# Tuning a nanobody against YfcL, side chain by side chain

A glutamate on a helix of YfcL, a protein from Gammaproteobacteria, is the landmark of this binding site: both CDR1 and CDR2 of the starting nanobody reach it.

Target sequence: MNMIQQYEEKLSCLIDQMVETASDDELFAGGYLRGHISLSAAECELNGIASIDVMKEAVDTSIAQAQSELTPADQLIVKDMWQQLQSRTSV

Starting nanobody: QWQLVESGGGLVQAGGSLRLSCTASGFIFGIVGIGWYRQTAGNEREWVAFILRNGLLVYADSVKGRFTISRDNAKNTVYLQMNSLKPEDTAVYYCATLVIERGSGLTLKPYWGQGTPVTVSS

Predicted structure:
């Protein structure tokens, strides 16, 4: 399993743990982020990219482009959860 | 229209140095990073180094410590300083912009320059 797949799996496991205590906001944010994470991971692999930092920046960029679809409150919840996921999966 | 123009390739002896340049022009949304891929004969293109949108510099393990990527925002130019060159670094080097595009879904797509050949003789 390459580094991108391992990182995606870690993020997925952490999202699953967070939803065990989930508010409606956390359930929404988890599902929203899982979509962006899965797409970004697949695209990194298709392009032969093995950098977790490139994957993270791709997720950031993907969220930023899609964020206008969200209310300001939902934007904060998604950003907060994404920051938590990155913090808890640091090296 | 987004365009990338590379320069600085050539022939160099092993142990030598070259500096590649890539000048970007035009407009594109969704930039993740800009940097370099290379392609050796008979192989797929492999990533080398990128400057990410957040400013972080990333390198492939095979070039770490020998190559340095940098940019001059005033000139929209990205540089790859290649030191301690080895015959294994012989390749066509492509400047690339990694972009998130929205279509029927989200895609991460490299936009390529024309490439600049680098030959490292032993």
């Amino acid at each position: 399993m390459n580094m991108i797949q391992q990182y995606e799996e870690k993020l997925s496991c952490l999202i699953d743990q967070m939803v065990e205590t989930a508010s409606d906001d956390e359930l929404f944010a988890g599902g929203y982020l899982r979509g962006h994470i899965s797409l970004s991971a697949a695209e990194c692999e298709l392009n032969g990219i093995a950098s977790i930092d490139v994957m993270k920046e791709a997720v950031d960029t993907s969220i930023a482009q899609a964020q206008s679809e969200l209310t300001p409150a939902d934007q904060l919840i998604v950003k907060d959860m994404w920051q938590q996921l990155q913090s808890r999966t640091s090296v | 229209q987004w365009q990338l123009v590379e320069s600085g390739g050539g022939l160099v002896q092993a142990g030598g140095s070259l500096r590649l340049s890539c000048t970007a022009s035009g407009f594109i949304f969704g930039i993740v990073g800009i940097g370099w891929y290379r392609q050796t004969a008979g192989n797929e293109r492999e990533w080398v180094a990128f400057i990410l949108r957040n400013g972080l510099l990333v390198y492939a393990d095979s070039v770490k410590g020998r190559f340095t990527i940098s940019r001059d925002n005033a000139k929209n130019t990205v540089y790859l300083q290649m030191n301690s060159l080895k015959p294994e670094d012989t390749a066509v080097y492509y400047c690339a912009t990694l972009v998130i595009e929205r279509g029927s879904g989200l895609t991460l797509k490299p936009y390529w320059g024309q490439g600049t050949p680098v030959t490292v003789s032993s």

That glutamate is the target's Glu57, and Glu43, Asp53 and Glu69 add to the site's acidity. The binder's CDR2 lies beside target Asp53 and Glu57, while its CDR3 spans the helical stretches from target Leu39 to Asn47 and from Ala58 to Glu69. All structures and binding effects here are computed rather than measured, and may be mistaken.

Each round makes replacements in the current lead, the best design so far.

## Round 1: F29T+R53S

The binder's Phe29, in CDR1, grazes target Gln65, and its Arg53, in CDR2, rests against target Glu57. The predicted outcome of F29T+R53S is a loss of binding.

The variant has no reliable pose. Removing a positive charge beside a glutamate may be costly, though the loss of the aromatic ring could also matter.

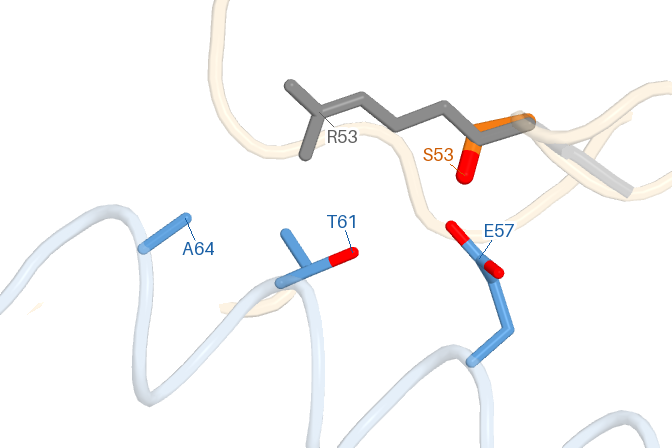
R53S is overlaid on the earlier pose near target Glu57, Thr61 and Ala64, with the old side chain gray, the new one orange and target residues blue. Only one of the repeated predictions is pictured each time, with dashes for its possible hydrogen bonds; the text follows the consensus of the predictions, so the two can differ.

## Round 2: N54E+L106Q

Binder Asn54 hydrogen-bonds to target Glu57, while binder Leu106, in CDR3, lies against target Leu39. N54E+L106Q likely makes the nanobody a much looser binder than the current lead.

No dependable complex emerges. Glu54 would face a like charge, and Gln106 would bring a polar amide to a hydrophobic contact, so either could be responsible.

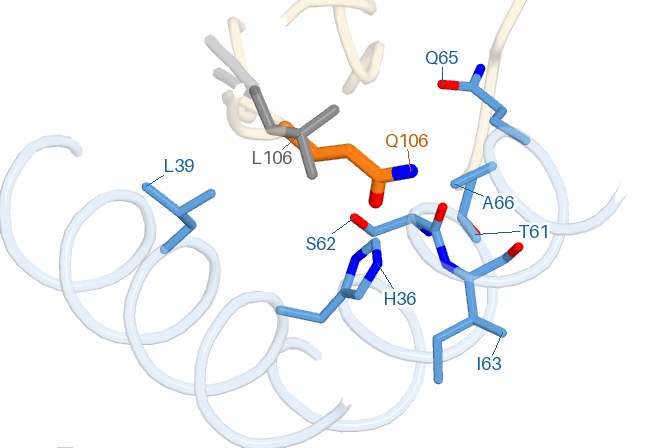
L106Q is laid onto the earlier pose among target His36, Leu39, Ser62 and Gln65.

## Round 3: N54S+R102Y

Binder Asn54 has its hydrogen bond to target Glu57. Binder Arg102 lies along target Gln65 and Ala66 and forms a salt bridge with Glu69. With N54S+R102Y included, the binder is expected to outbind the current lead, and both replacements are carried forward.

Ser54 keeps a hydrogen bond to Glu57. Tyr102 packs against target His36, Gln65, Ala66 and Glu69, hydrogen-bonds to Glu69, and bonds through its backbone to Gln65. Elsewhere, binder Ile100 and Pro110 lose some packing. The broad ring plausibly repays the lost salt bridge, but the credit cannot be divided between the replacements.

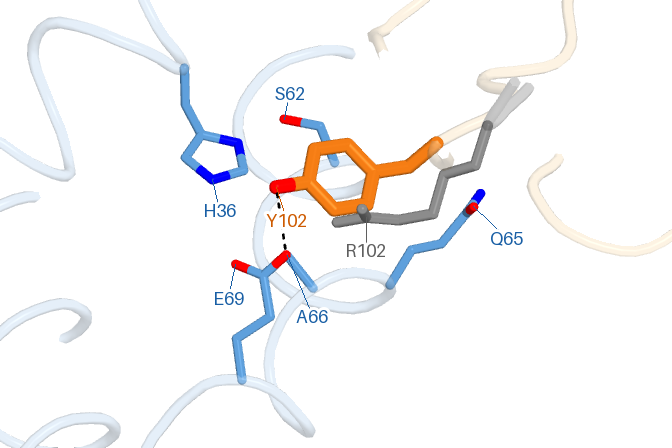
R102Y is shown with target His36, Gln65, Ala66 and Glu69.

## Round 4: V32K+V58T

Binder Val32 sits against target Glu57, Ala58 and Thr61, whereas binder Val58 only skims target Ser51, Asp53 and Val54. The computed change in binding for V32K+V58T is a large decrease.

The variant cannot be placed with confidence. Even beside an acid, a long, charged lysine may fit poorly where a compact valine sat, although Thr58 may share the blame.

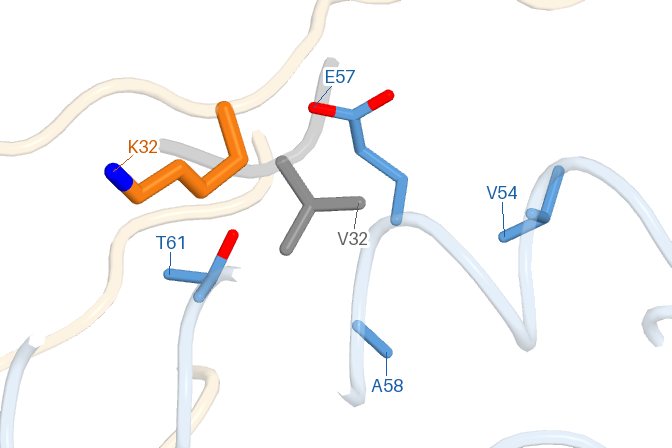
V32K is superposed on the earlier pose beside target Val54, Glu57, Ala58 and Thr61.

## Round 5: I100T+E101T

Binder Ile100 covers target Ala58, Thr61 and Ser62, and its backbone hydrogen-bonds to Gln65, which binder Glu101 just brushes. If I100T+E101T is made, binding is predicted to be far poorer.

The new contacts are uncertain. Since Ile100 makes the more extensive contact, shrinking it to a polar threonine is the likelier cause, though neither replacement is tested alone.

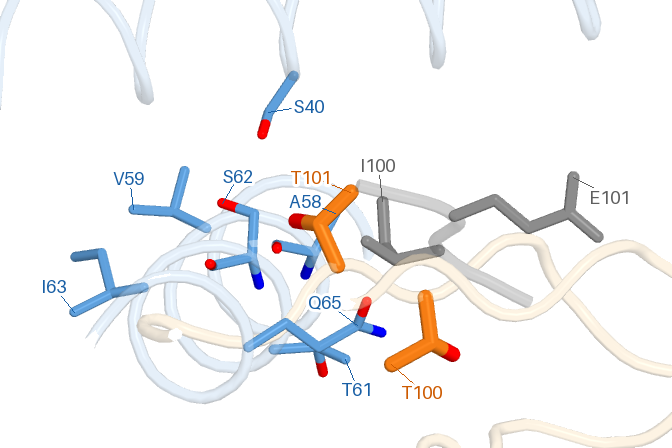
I100T+E101T is overlaid on the earlier pose near target Ala58, Thr61, Ser62 and Gln65.

## Round 6: T107Y+P110L

In the current lead, binder Thr107 and Pro110 lightly touch target Glu43 and Asn47, respectively. Swapped in, T107Y+P110L impairs modelled binding.

Tyr107 now packs against Glu43 and Leu110 against Asn47, so the contacts do not explain the result. Proline may help hold the loop's shape, and added contact alone is evidently no guarantee of a gain.

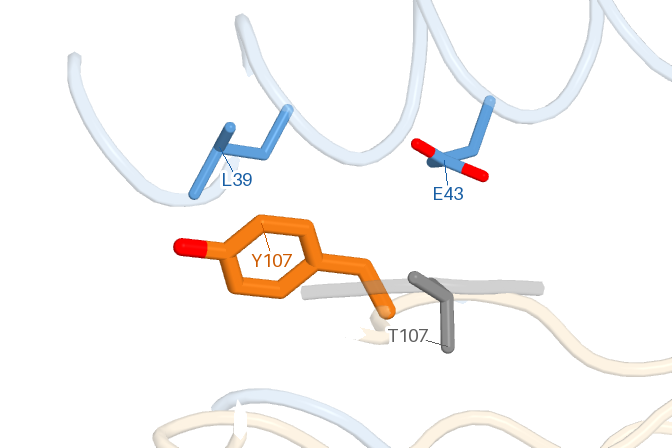
T107Y appears with target Leu39 and Glu43.

## Round 7: G30P

Binder Gly30, in CDR1, makes only glancing contact with target Thr61 and Gln65. The predicted outcome of G30P is weaker engagement of the target.

Pro30 packs against Gln65, and binder Thr107 and Pro110 gain packing too. However, binder Ile100 and Tyr102 lose their backbone hydrogen bonds to Gln65, and Tyr102 leaves target His36. A local gain in one loop appears to disturb more valuable contacts in another.

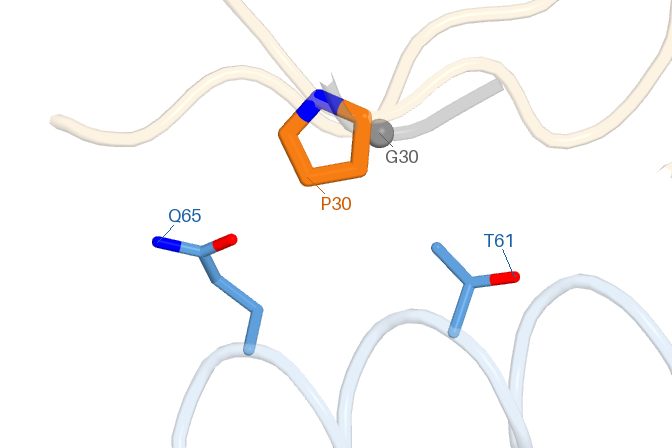
G30P is shown next to target Thr61 and Gln65.

## Round 8: Y102F+L106K

Binder Tyr102 spans target His36, Gln65, Ala66 and Glu69, and binder Leu106 meets target Leu39, Glu43 and Ser62. Y102F+L106K is predicted to make a much looser binder.

Phe102 retains only packing against Gln65. Lys106 still touches Leu39 and Ser62, and hydrogen-bonds to target Ser40 and the His36 backbone. Binder Trp47 loses target Ile49, and binder Ile100 trades target Ala58 for Gln65. The tyrosine hydroxyl may anchor the ring, but the cost of tucking a lysine into the interface could contribute too.

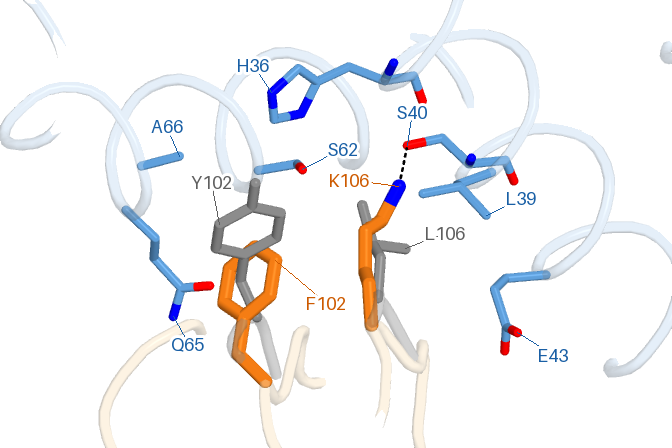
Y102F+L106K is drawn with target His36, Leu39, Ser40, Ser62 and Gln65.

## Round 9: L108T

Binder Leu108 makes backbone hydrogen bonds to target Glu43 and Asn47 and packs against Glu43 and Cys44. With L108T included, the binder is expected to underperform the current lead.

Thr108 keeps the backbone bonds but no longer reaches Cys44, and binder Leu106 loses target Ser62. This suggests that leucine's hydrophobic reach matters even when the backbone stays engaged.

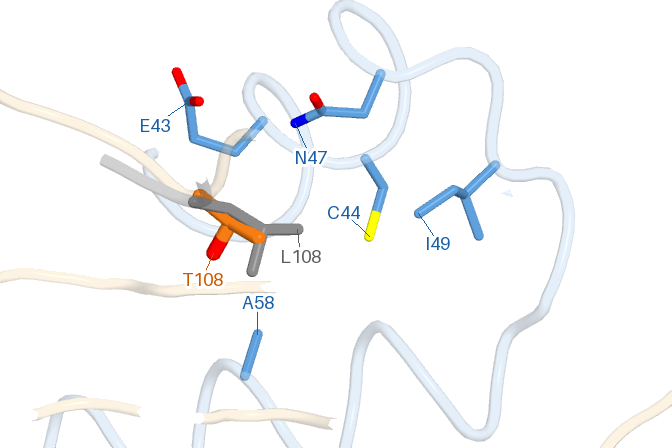
L108T appears among target Glu43, Cys44, Asn47 and Ile49.

## Round 10: R53Y

In the current lead, binder Arg53 lies against target Glu57 and Thr61, with a salt bridge to the former and a hydrogen bond to the latter. The computed change in binding for R53Y is a steep decrease.

No trustworthy pose results. A rigid, neutral ring probably cannot substitute for a flexible, positive side chain beside this glutamate.

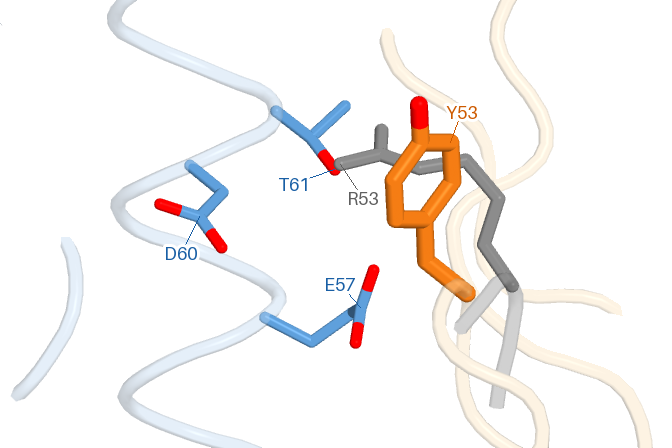
R53Y is laid onto the earlier pose by target Glu57, Asp60 and Thr61.

## Round 11: I31H+I100F+T107K+L108S

Binder Ile31 and Thr107 graze target Thr61 and Glu43, respectively. Binder Ile100 covers target Ala58, Thr61 and Ser62, and binder Leu108 engages target Glu43, Cys44 and Asn47. If I31H+I100F+T107K+L108S is made, predicted binding is far poorer.

The pose is too uncertain to read contacts from. Ser108 plausibly repeats the shortfall of Thr108, but any of the replacements could contribute.

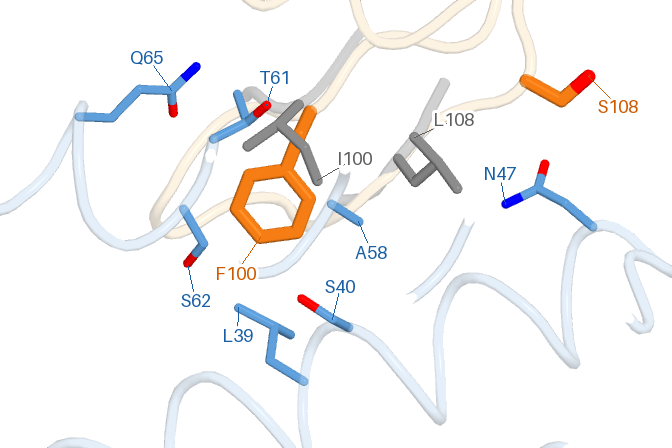
I100F+L108S is shown with target Asn47, Ala58, Thr61 and Ser62.

## Round 12: V58Y

Binder Val58 sits at the fringe of target Ser51, Asp53 and Val54. Swapped into the current lead, V58Y severely impairs modelled binding.

The variant finds no convincing placement. Light contact need not mean spare room, and the bulky ring may crowd the target or neighboring binder residues.

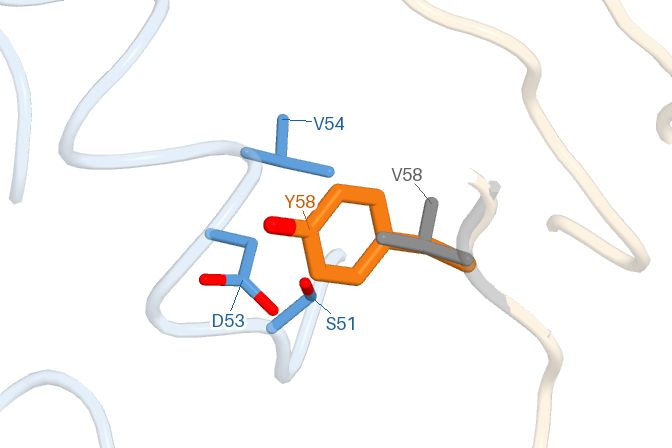
V58Y is overlaid on the earlier pose near target Ser51, Asp53 and Val54.

## Round 13: V32W+Y102H

Binder Val32 nestles against target Glu57, Ala58 and Thr61, and binder Tyr102 reaches from target His36 to Glu69. The predicted outcome of V32W+Y102H is a large loss of binding.

There is no reliable structure to inspect. Tryptophan may be too big for the valine's space, and histidine may be too short to do the tyrosine's job.

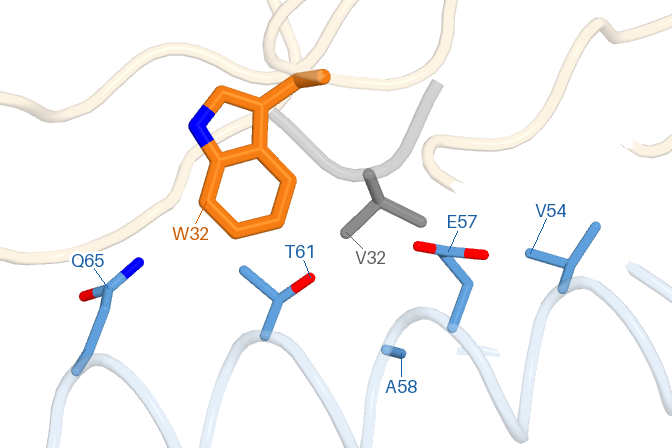
V32W is superposed on the earlier pose with target Val54, Glu57, Ala58 and Thr61.

## Round 14: R53K

Binder Arg53 pairs its charge with target Glu57 and hydrogen-bonds to target Thr61. R53K is predicted to make a tighter binder, and the variant becomes the current lead.

Lys53 packs against Glu57 and hydrogen-bonds to Thr61, although the salt bridge is no longer seen. The contacts therefore do not explain the gain. Lysine may simply fit more easily while keeping a positive charge near the acidic surface.

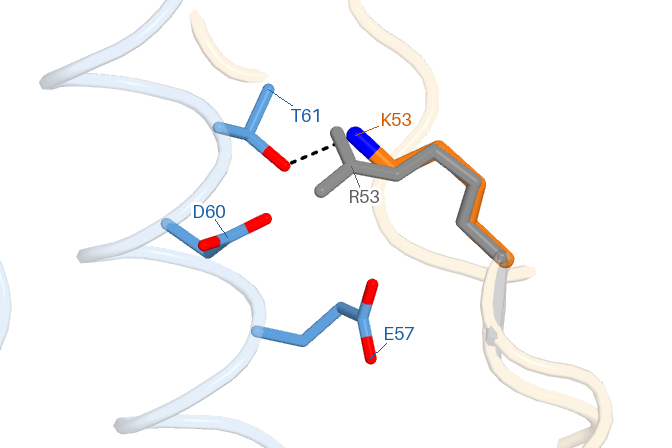
R53K is drawn beside target Glu57, Asp60 and Thr61.

## Round 15: L56K+I100M+E101H+L106I

Binder Leu56 rests on target Asp53. In CDR3, Ile100 covers target Ala58, Thr61 and Ser62, Glu101 brushes target Gln65, and Leu106 meets target Leu39, Glu43 and Ser62. With L56K+I100M+E101H+L106I included, the binder is expected to outbind the current lead, and the whole set is carried forward.

Lys56 adds a salt bridge to Asp53. Met100 keeps the isoleucine's contacts and extends its packing to Gln65, Ile106 exchanges Glu43 for target His36, and His101 remains marginal. Better charge pairing and a closer hydrophobic fit may both help, but no replacement is isolated.

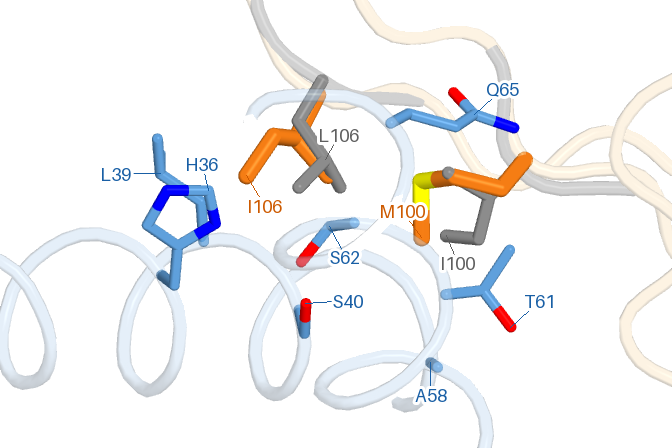
I100M+L106I appears with target His36, Leu39, Ala58, Thr61, Ser62 and Gln65.

## Round 16: M100Y

Binder Met100 lies across target Ala58, Thr61, Ser62 and Gln65. If M100Y is made, binding is predicted to be poorer.

Tyr100 gains a hydrogen bond to target Ser40 and keeps the backbone bond to Gln65, but loses its packing there. Binder Tyr102 and Thr107 gain contacts, while binder Ile106 lets go of target His36 and Leu39. The ring seems to rearrange the loop at a cost that the new contacts do not repay.

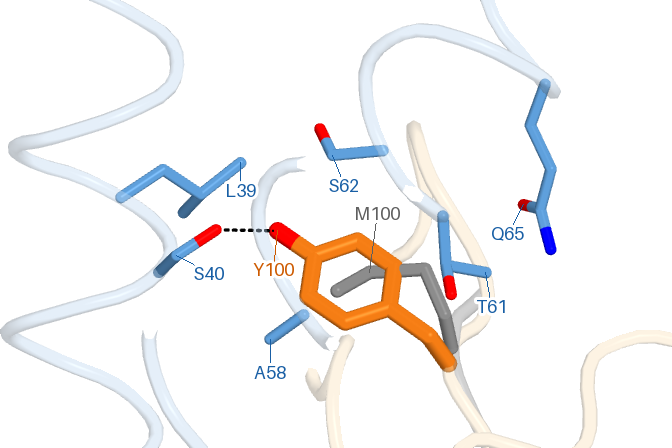
M100Y is shown among target Ser40, Ala58, Thr61, Ser62 and Gln65.

## Round 17: Y102L+L108V

Binder Tyr102 engages target His36, Gln65, Ala66 and Glu69, and binder Leu108 packs against target Glu43 and Cys44. The computed change in binding for Y102L+L108V is a large decrease.

Leu102 touches only Gln65 and Ala66, without hydrogen bonds, and binder Met100 loses its packing against Gln65. Val108 keeps its backbone bonds but misses Cys44, as threonine did. Both new side chains probably lack the reach of those they replace.

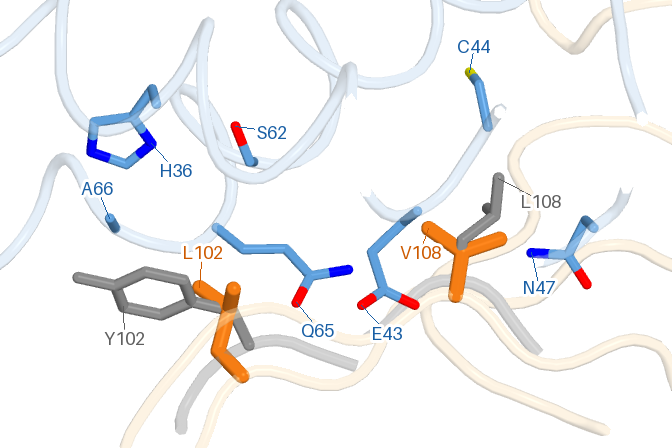
Y102L+L108V is drawn with target His36, Glu43, Cys44, Asn47, Gln65 and Ala66.

## Round 18: L52N

Binder Leu52, in CDR2, presses against target Asp53, Val54 and Glu57. Swapped into the current lead, L52N sharply impairs predicted binding.

No dependable pose is found. Asparagine is close to leucine in size but polar, so this spot probably needs a hydrophobic surface against Val54 and the carbon portions of the acids.

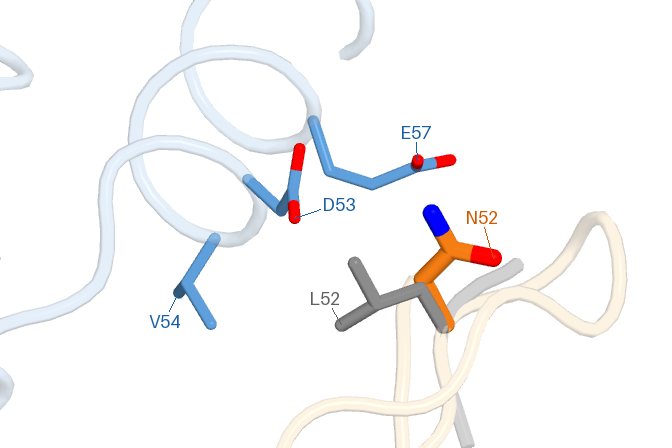
L52N is laid onto the earlier pose next to target Asp53, Val54 and Glu57.

## The resulting design

The best design overall comes from round 15 and carries R53K+N54S+L56K+I100M+E101H+R102Y+L106I. It is predicted to bind far better than the starting nanobody, with moderate confidence in the modelled interface.

Final nanobody: QWQLVESGGGLVQAGGSLRLSCTASGFIFGIVGIGWYRQTAGNEREWVAFILKSGKLVYADSVKGRFTISRDNAKNTVYLQMNSLKPEDTAVYYCATLVMHYGSGITLKPYWGQGTPVTVSS

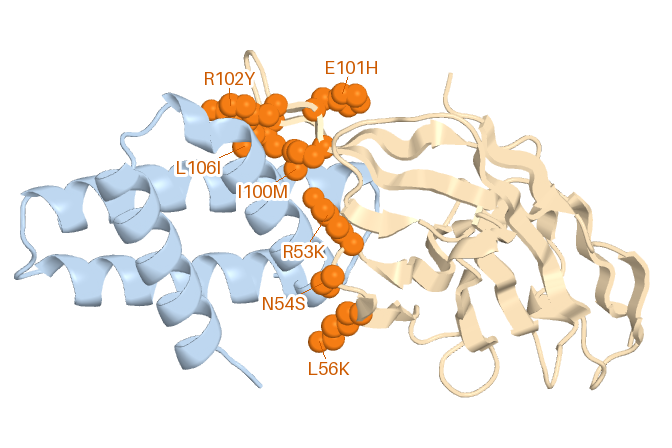
The whole final complex shows the target in pale blue and the binder in pale orange, with side chains that differ from the start as orange spheres.

## What YfcL wants from a binder

Around target Asp53 and Glu57, the predictions favor flexible, positive side chains at binder positions 53 and 56, a small hydrogen-bonding one at 54, and hydrophobic support from Val32, Leu52 and Val58. Single replacements back the choices at 52, 53 and 58, while the others rest on combined changes.

In CDR3, they favor a non-aromatic hydrophobic residue such as methionine at 100, against target Ala58 to Gln65, and tyrosine at 102, linking target His36 and Glu69. They also favor an aliphatic residue at 106 against target Leu39, and leucine at 108 to reach target Cys44. Of these, only 100 and 108 are tested alone. The loop's backbone hydrogen bonds to target Glu43, Asn47 and Gln65 appear worth preserving.

The predictions disfavor proline at binder position 30, tyrosine at 53, 58 or 100, and small polar residues at 52 or 108. Less directly, they argue against bulk or charge at 32. Acidic as the site is, they support positive charge only where it meets an acid without sacrificing close packing.